Redesigning a Minibinder Against an HD Domain Protein

The target is an HD domain protein from the Terrabacteria group.

Target sequence: MSIKKRLEYEDIVKDILDNEEFKKLHLEPHHGISRYEHVLRVSKVSYFLAKNLKLGHLEEITRAALLHDFYFDKDLVEYDAYEKLSIHPELSLNMASNYYDLTALEKDIIVKHMYPHTKAKPKYVGSYLVSICDKLVATYEMARFKVSLRLGIYLIFIYNVVSIRMQQ

Starting binder sequence: SIKESMKKLLKSIIKKARKELKELEKKKEDDDDDDDDGDDKIYKIMALLVIAAFMVMFLEEEEEQ

Co-folded model of the target and the binder:
């Protein structure tokens, strides 16, 4: 059962995961992980929820969630932090459109995923799902990063104390 | 048990919220210029669905231990 679920997910997104430009998201930082890991997690959570809650549009939701942050920081250097929040969804839509024929639902998911931070209202229910999943995943990733950073600081401190005593 | 009663309640909430969400989806047009109160409701119902689904999943995971 679990192996069949994983293969079904992989079949939906295989062409995206094999895309060499998409793979470059491993190099984009996101709170101690990469943008690749972030969008993969959002896509998997969205897939699980759309399937188990029987929301329909499983393929479109899963693919668009994976593509929702398909952009690169080099294309945002001219913008401040507030502008980046409103601009990166459109950059992601443009990038994904270079590779895939996106449906209206998929386009809406990508361009509206920062709602309600951005004011434009989603046209589809699936867009609300992915927006919420993105926020939940980002919250989890940030909380995990802060815990890991705190533990790292304590370990560095302990190492320095132990090293000084051992030299003496 | 309390856990079993909570799961039944959550699953009932999910079923009702799914039904209401599908009704709102049917009413929503491709043009979004006339539906500001409905969109707030869709967002809240979707958030409720997502949270309730994770709570059911958490309670089922505890039973496996």
């Amino acid at each position: 059962m679990s192996i069949k679920k994983r293969l079904e997910y992989e079949d939906i997104v295989k062409d995206i995961l094999d895309n060499e430009e998409f793979k470059k998201l491993h190099l984009e930082p996101h709170h101690g992980i990469s943008r690749y890991e972030h969008v993969l997690r959002v896509s998997k959570v969205s897939y699980f929820l759309a399937k188990n809650l029987k929301l329909g549009h499983l393929e479109e939701i899963t693919r668009a969630a994976l593509l929702h942050d398909f952009y690169f920081d080099k294309d945002l250097v001219e913008y401040d932090a507030y502008e980046k929040l409103s601009i990166h969804p459109e950059l992601s839509l443009n990038m994904a459109s270079n590779y895939y024929d996106l449906t209206a639902l998929e386009k809406d998911i990508i361009v509206k995923h920062m709602y309600p931070h951005t004011k434009a209202k989603p046209k589809y229910v699936g867009s609300y799902l992915v927006s919420i999943c993105d926020k939940l995943v980002a919250t989890y990733e940030m909380a995990r990063f802060k815990v890991s950073l705190r533990l790292g600081i304590y370990l560095i401190f302990i190492y320095n104390v132990v090293s000084i005593r051992m030299q003496q | 048990s309390i856990k079993e009663s909570m799961k039944k309640l959550l699953k009932s909430i999910i079923k009702k919220a799914r039904k209401e969400l599908k009704e709102l989806e049917k009413k929503k047009e491709d043009d979004d210029d006339d539906d500001d109160d409905g969109d707030d409701k869709i967002y809240k119902i979707m958030a409720l669905l997502v949270i309730a689904a994770f709570m059911v999943m958490f309670l089922e995971e505890e039973e496996e231990q």

All structures and binding outcomes described here were computed from predicted models of the interface; none has been measured in the laboratory.

1. The Ala47→Leu variant was predicted to show better binding than the starting design, and it became the current lead. Position 47 lies in the binder's second helix. The original alanine only grazed target Ile132, whereas the leucine lay firmly against it, and the predicted pose shifted. The larger hydrophobic side chain probably covered more of that greasy surface.

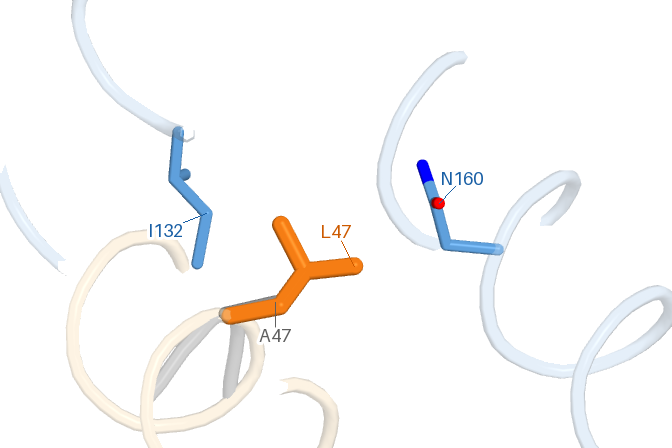
Close-up of Ala47→Leu near target Ile132 and Asn160, with the old side chain in gray, the new one in orange and the target's residues in blue; the old binder is laid onto the new pose. Dashes in these pictures mark polar contacts in a single prediction; the text follows the consensus of the predictions, so the two can differ.

2. Following Arg18→Lys/Met55→Ala, the binder was predicted to bind the target about as strongly as before, so the current lead stayed in place. In helix 1, Arg18 had hydrogen-bonded through its side chain to the backbone of target Leu53 while resting on Leu53 and Lys54. Lysine kept the hydrogen bond but lost the packing. In helix 2, Met55 had touched target Tyr154, and alanine did not. Keeping a positive charge at position 18 may have preserved what mattered there.

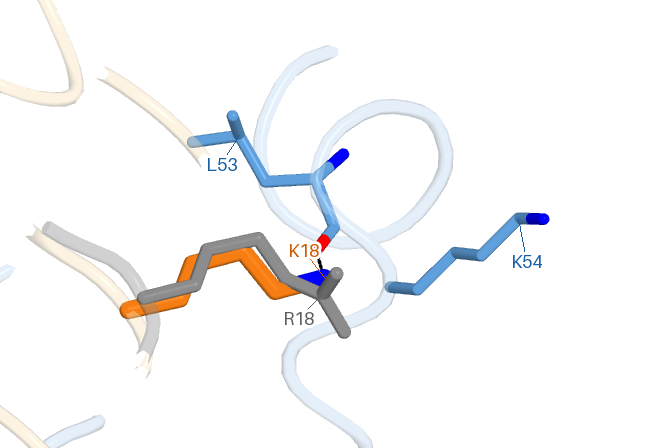
Close-up of Arg18→Lys near target Leu53 and Lys54.

3. The model suggested that Leu49→Phe severely hindered recognition of the target, and the mutation was dropped. Leu49, in helix 2, had nestled against target Leu53. With phenylalanine, no dependable placement of the binder emerged, so there were no new contacts to compare. The bulkier, more rigid aromatic ring was possibly hard to accommodate here.

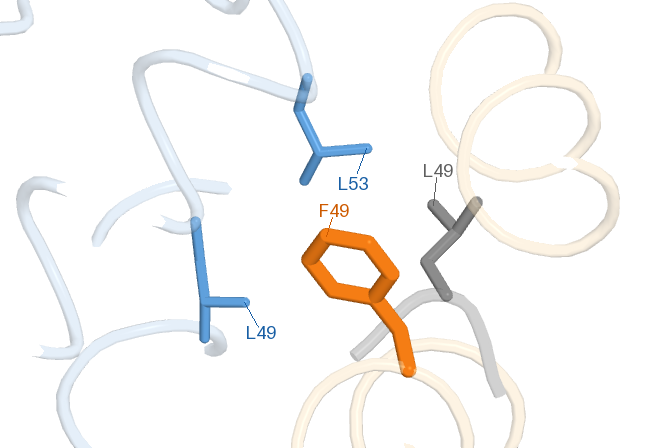
Close-up of Leu49→Phe near target Leu49 and Leu53.

4. The binder with Arg18→Lys/Lys44→Trp/Leu47→Ala/Val56→Leu was expected to bind the target less avidly than the current lead, which was retained. Lys18 again kept its hydrogen bond to the backbone of target Leu53 without the packing, and positions 44 and 56 touched nothing before or after. Ala47 still met target Ile132, but the pose shifted: binder Met46 lost target Leu55 and Val125, while Val50 gained Leu136. Shortening the side chain at 47 reversed the mutation of variant 1, so it was a plausible contributor, though not an isolated one.

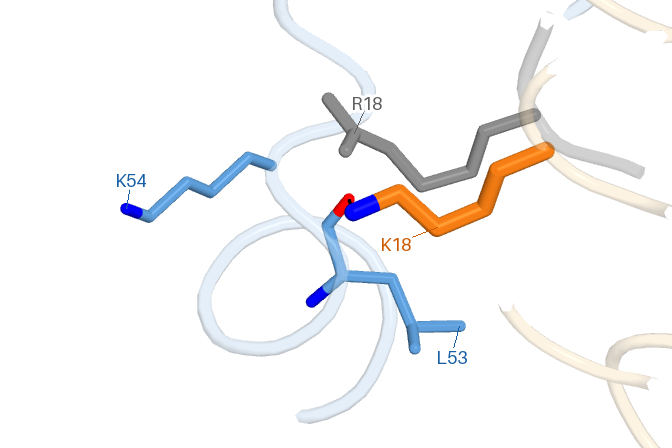
Close-up of Arg18→Lys, from the four-mutation variant, near target Leu53 and Lys54.

5. Were Ile42→Tyr to be made, recognition of the target was predicted to deteriorate sharply; the current lead was kept. Ile42, in helix 2, had rested on target Tyr128. The tyrosine variant gave no trustworthy pose, so its contacts could not be read. A large ring with a polar hydroxyl may have been too big for the space that isoleucine filled.

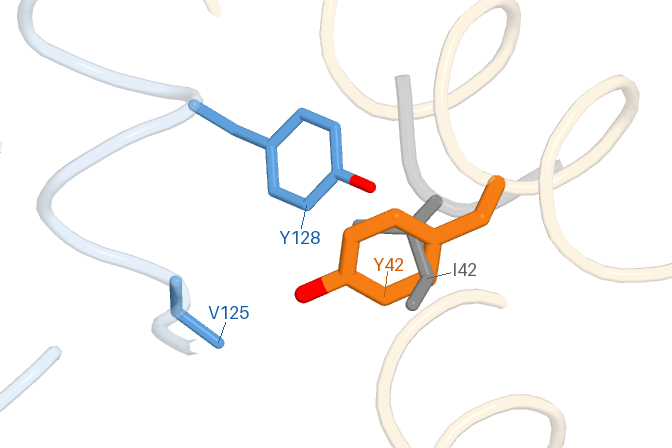
Close-up of Ile42→Tyr near target Val125 and Tyr128.

6. The Ile14→His/Lys28→Arg/Lys44→Arg/Leu48→Ser variant was predicted to show much poorer binding, and it was not carried forward. In helix 1, Ile14 had brushed target Leu53, and Lys28 had hydrogen-bonded to the backbone of Pro122 while covering Lys123. In helix 2, Leu48 had met target Phe157, and Lys44 had touched nothing. No reliable pose survived. Two hydrophobic side chains became polar, which may have contributed, but the four mutations cannot be separated.

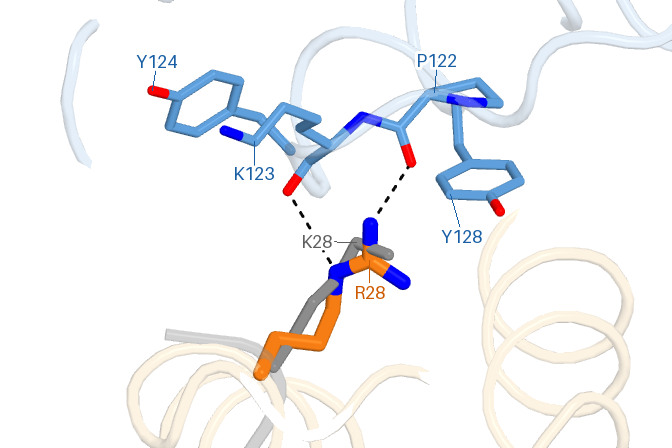
Close-up of Lys28→Arg near target Pro122, Lys123, Tyr124 and Tyr128.

7. Following Glu25→Asn/Lys44→Arg/Met46→Phe/Val50→Ile, the binder was predicted to bind the target far more weakly, so the current lead stood. Met46, in helix 2, had reached target Leu55, Val125, Tyr128, Leu129 and Ile132; nearby, Val50 had met Leu49 and Ile132. Glu25, in helix 1, had lain against Val125. The model lost confidence in the whole arrangement. Replacing flexible methionine with a stiff ring at so central a position is one possible cause among four.

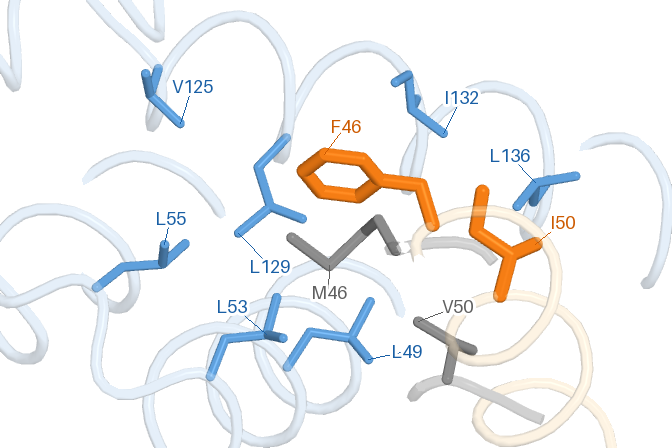
Close-up of Met46→Phe and Val50→Ile near target Leu49, Leu53, Leu55, Val125, Leu129, Ile132 and Leu136.

8. The model suggested that Leu21→Ile/Glu25→Gln/Asp40→Gln/Tyr43→Arg hindered recognition of the target, and the current lead was kept. In helix 2, Tyr43 had contacted target Tyr115, Pro116, Tyr128 and Ile132; arginine retained only Tyr128. In helix 1, Ile21 held Val125 more loosely than leucine had, while Gln25 still covered it. In the loop, Gln40 lost a slight contact with Tyr115. The pose also shifted, and binder Met46 lost Leu55 and Val125. Exchanging an aromatic ring for a charged chain probably weakened the hydrophobic contacts around position 43.

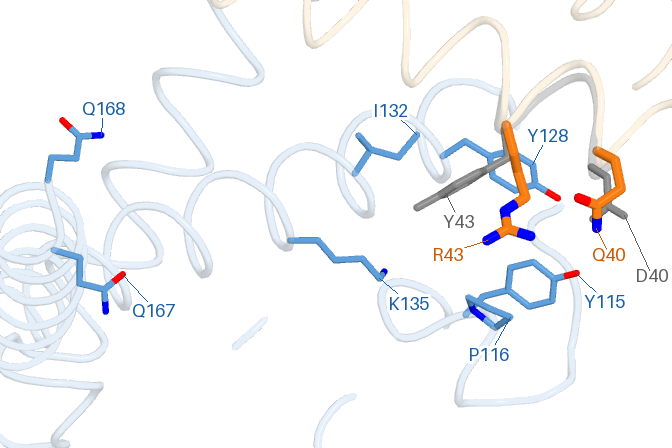
Close-up of Tyr43→Arg and Asp40→Gln near target Tyr115, Pro116, Tyr128, Ile132, Lys135, Gln167 and Gln168.

9. The binder with Asp35→Ser/Lys44→Gln was expected to bind the target more avidly than the current lead, and it took over that role. Position 35 is in the loop and position 44 in helix 2. Neither side chain had a steady contact with the target before or after, so the contacts do not explain the gain, nor can it be assigned to either mutation.

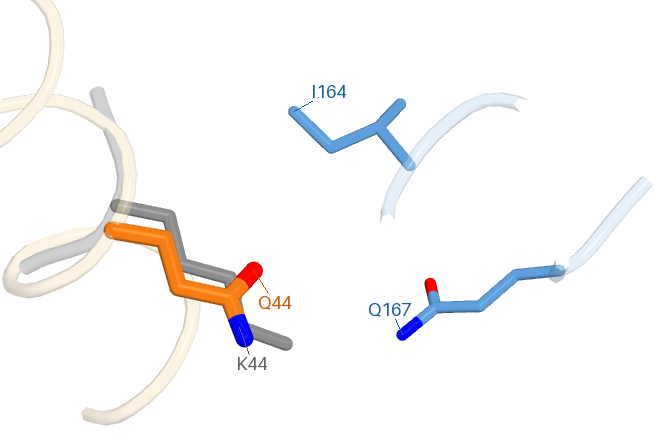
Close-up of Lys44→Gln near target Ile164 and Gln167.

10. Were Leu47→Phe/Leu48→Lys/Ala53→Val/Phe58→Leu to be made, recognition of the target was predicted to continue almost unaltered; the current lead did not change. All four positions are in helix 2. Phe47 kept target Ile132, and Val53 added Phe48 and Leu49 to the existing contact with Leu53. Against that, Lys48 lost Phe157, and Leu58 lost Arg150, Ile153 and Tyr154. Hydrophobic gains at 53 may have offset these losses.

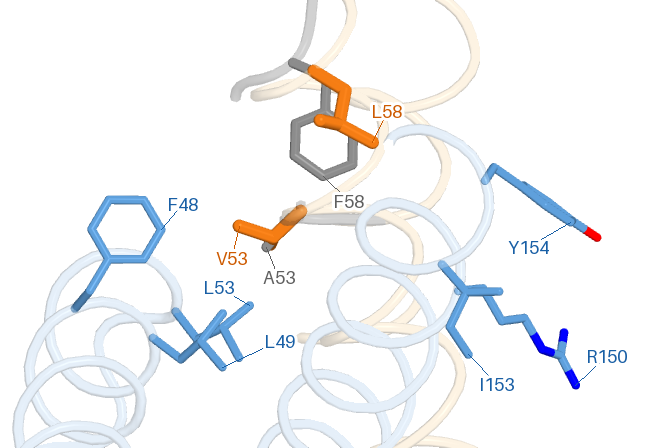
Close-up of Ala53→Val and Phe58→Leu near target Phe48, Leu49, Leu53, Arg150, Ile153 and Tyr154.

11. The Arg18→Lys/Asp40→Met variant was predicted to show poorer binding, so it was set aside. Lys18 behaved as in variant 2, keeping the hydrogen bond to the backbone of target Leu53 but not the packing. Loop residue Asp40 had only skimmed Tyr115, while methionine pressed against Pro116. Because Arg18→Lys had been tolerated earlier alongside another mutation, the loss of a negative charge at 40, close to a lysine-bearing target loop, is the likelier cause, though unproven.

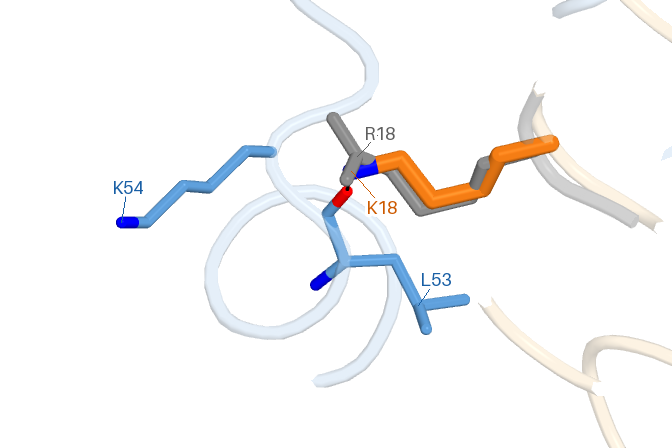
Close-up of Arg18→Lys, from the double variant, near target Leu53 and Lys54.

12. Following Ile42→Met, the binder was predicted to bind the target about as strongly as before, and the current lead remained. Methionine kept isoleucine's contact with target Tyr128 and added Val125, while binder Phe58 lost Tyr154. Unlike the tyrosine of variant 5, methionine is slender and flexible, which may be why it was accommodated.

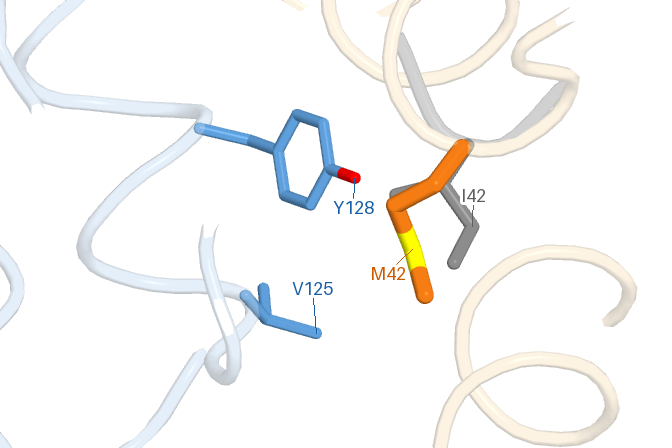
Close-up of Ile42→Met near target Val125 and Tyr128.

13. The model suggested that Leu10→Lys hindered recognition of the target, and the mutation was not kept. Leu10, in helix 1, had met target Phe157; lysine met nothing. That loss alone is a doubtful explanation, since variant 10 shared it with little effect. Elsewhere, Arg18 moved its hydrogen bond from the backbone of target Leu53 to that of Asn52, and binder Met46 lost Leu55 and Ile132. The weakened hydrophobic contacts of Met46 may have mattered more.

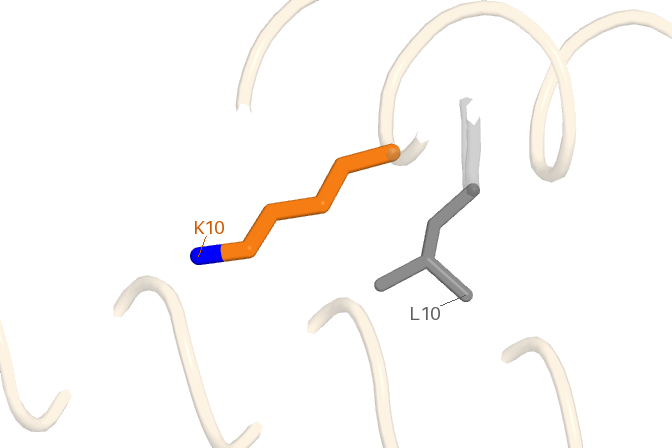
Close-up of Leu10→Lys, with the old binder laid onto the new pose and no target residue close enough to be drawn.

14. The binder with Glu20→Arg/Asp39→Ser/Ala53→Thr/Phe54→Leu was expected to bind the target more avidly than the current lead, which it replaced. Position 20, in helix 1, touched nothing. In the loop, Asp39 had formed a salt bridge with target Lys121 and a hydrogen bond with Tyr128; serine merely grazed Lys121. In helix 2, Thr53 exchanged Leu53 for Leu49, and Leu54 kept Leu49 but lost Ile153. On balance contacts were lost, so they do not explain the improvement.

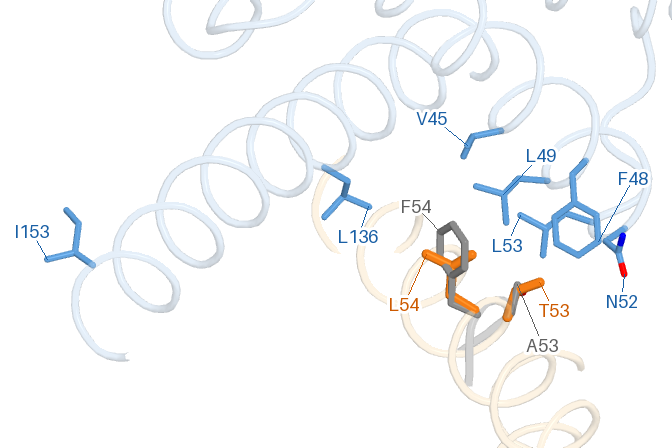
Close-up of Phe54→Leu and Ala53→Thr near target Val45, Phe48, Leu49, Asn52, Leu53, Leu136 and Ile153.

15. Were Arg18→Met/Lys28→Val/Tyr43→Gln/Met46→Phe to be made, recognition of the target was predicted to deteriorate greatly; the current lead was retained. Arg18 and Lys28 had hydrogen-bonded to the backbones of target Leu53 and Pro122, while Tyr43 and Met46 had covered the hydrophobic surface around Tyr128 and Ile132. No credible pose remained. Methionine and valine cannot supply the side-chain hydrogen bonds lost in helix 1, a possible but unisolated cause.

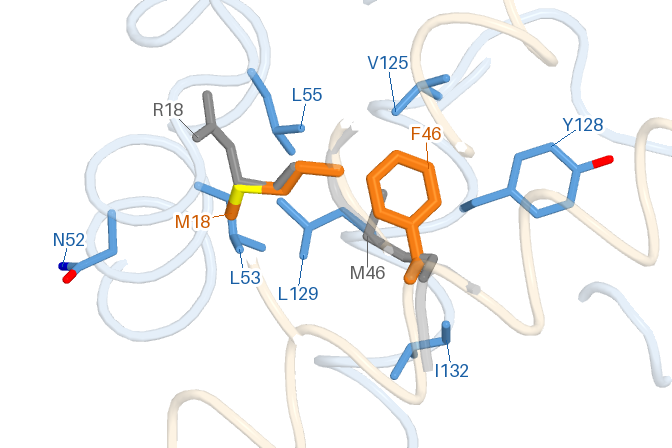
Close-up of Met46→Phe and Arg18→Met, with the variant laid onto the earlier design's pose, near target Asn52, Leu53, Leu55, Val125, Tyr128, Leu129 and Ile132.

16. The Ile14→Met/Leu21→Ile/Ser39→Tyr/Tyr43→Glu variant was predicted to show much poorer binding, and the current lead stood. Ile14 had brushed target Leu53, Leu21 had covered Val125, and Ser39 had skimmed Lys121. Tyr43 had spanned Tyr115, Pro116, Tyr128 and Ile132. The model found no convincing pose. Placing a negative charge at 43, amid largely hydrophobic and aromatic neighbors, may have been costly, but the other mutations could have contributed.

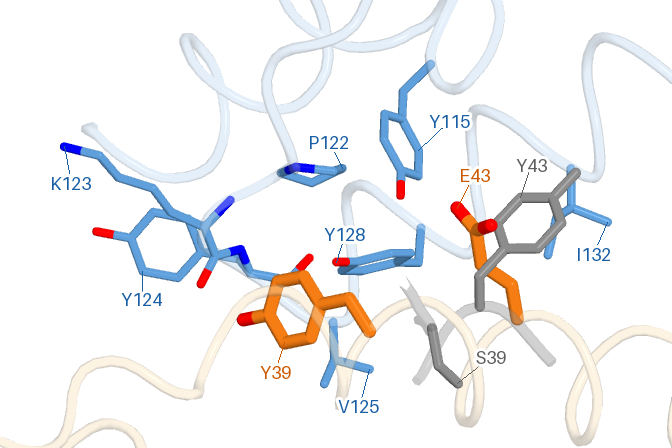
Close-up of Tyr43→Glu and Ser39→Tyr, with the variant laid onto the earlier design's pose, near target Tyr115, Pro122, Lys123, Tyr124, Val125, Tyr128 and Ile132.

17. Following Ile14→Asn/Glu25→Asp/Asp36→Leu/Leu49→Phe, the binder was predicted to bind the target more weakly, and the current lead was kept. Asn14 lost its slight contact with target Leu53, while Asp25 kept Val125 and added Leu55. Phe49 now had a readable position against Asn52 and Leu53. In the loop, Leu36 could not maintain the salt bridge that Asp36 had made with Lys121, and the hydrogen bond from Arg18 also disappeared. Losing that charge pairing probably hurt, though no single mutation can be blamed.

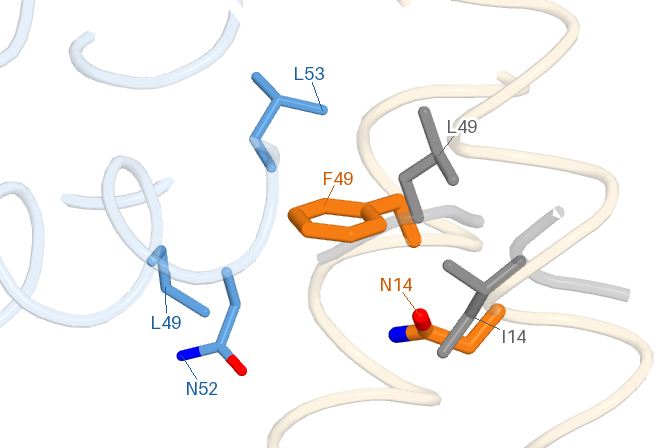
Close-up of Leu49→Phe and Ile14→Asn near target Leu49, Asn52 and Leu53.

18. The model suggested that Asp33→Gly/Gly38→Ile had little effect on recognition of the target, so the current lead was unchanged. Both positions are in the loop, and neither had touched the target; Gly33 now came near Lys121. Neighboring Ser39 gained contact with Lys121 and a hydrogen bond to Tyr128, while Asp40 lost its hydrogen bonds to Tyr115 and Tyr128. These polar exchanges may have roughly cancelled.

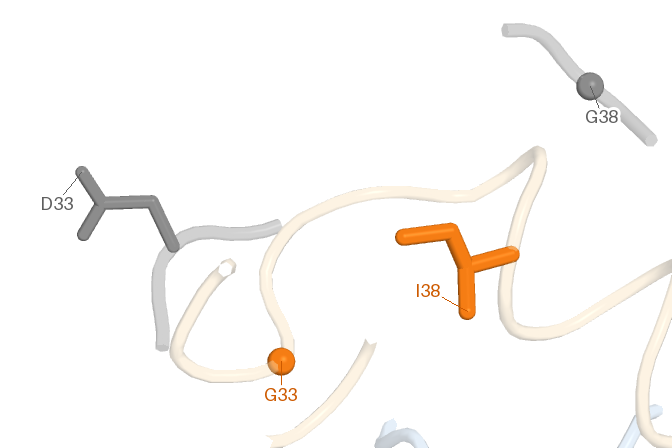
Close-up of Asp33→Gly and Gly38→Ile, with the old binder laid onto the new pose and no target residue close enough to be drawn.

The best design overall was therefore variant 14, which combined Ala47→Leu, Asp35→Ser/Lys44→Gln and Glu20→Arg/Asp39→Ser/Ala53→Thr/Phe54→Leu. It was predicted to bind far better than the starting design.

Final binder sequence: SIKESMKKLLKSIIKKARKRLKELEKKKEDDDDDSDDGSDKIYQIMLLLVIATLMVMFLEEEEEQ

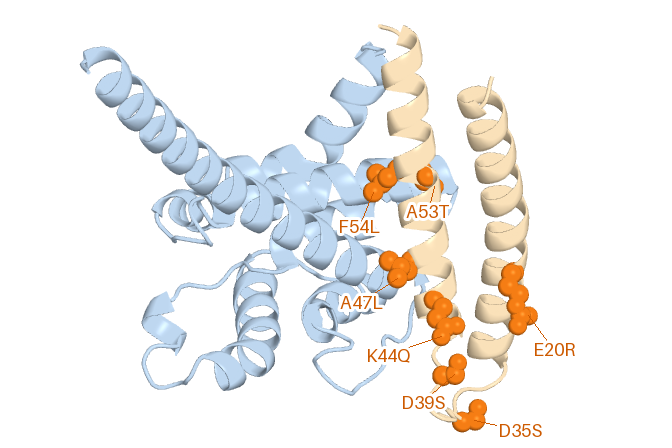
The whole final complex, with the target in pale blue, the binder in pale orange and the side chains that differ from the start as orange spheres.

What this target wants from a binder, as far as the predictions show, is a hydrophobic second helix flanked by well-placed charges. They favor leucine over alanine at 47, against target Ile132, and leucine over phenylalanine at 49, beside Leu53. Position 42 accepted isoleucine or methionine but not tyrosine. Tyr43 and Met46 make the broadest contacts, around Tyr128 and Ile132, and every variant that replaced either was predicted to be worse, though always alongside other mutations.

At the edges, a positively charged side chain at 18 suits the backbone of Leu53, and lysine at 28 suits that of Pro122. Acidic residues at 36 and 40 suit the surroundings of Lys121, but the evidence for 28, 36 and 40 comes only from combined mutations. Asp39 proved replaceable within a successful combination. The predictions advise against lysine at 10, bulky rings at 42 and 49, and charged side chains at 43. They also show that contacts alone are an incomplete guide: two of the three improvements came without contacts that explained them.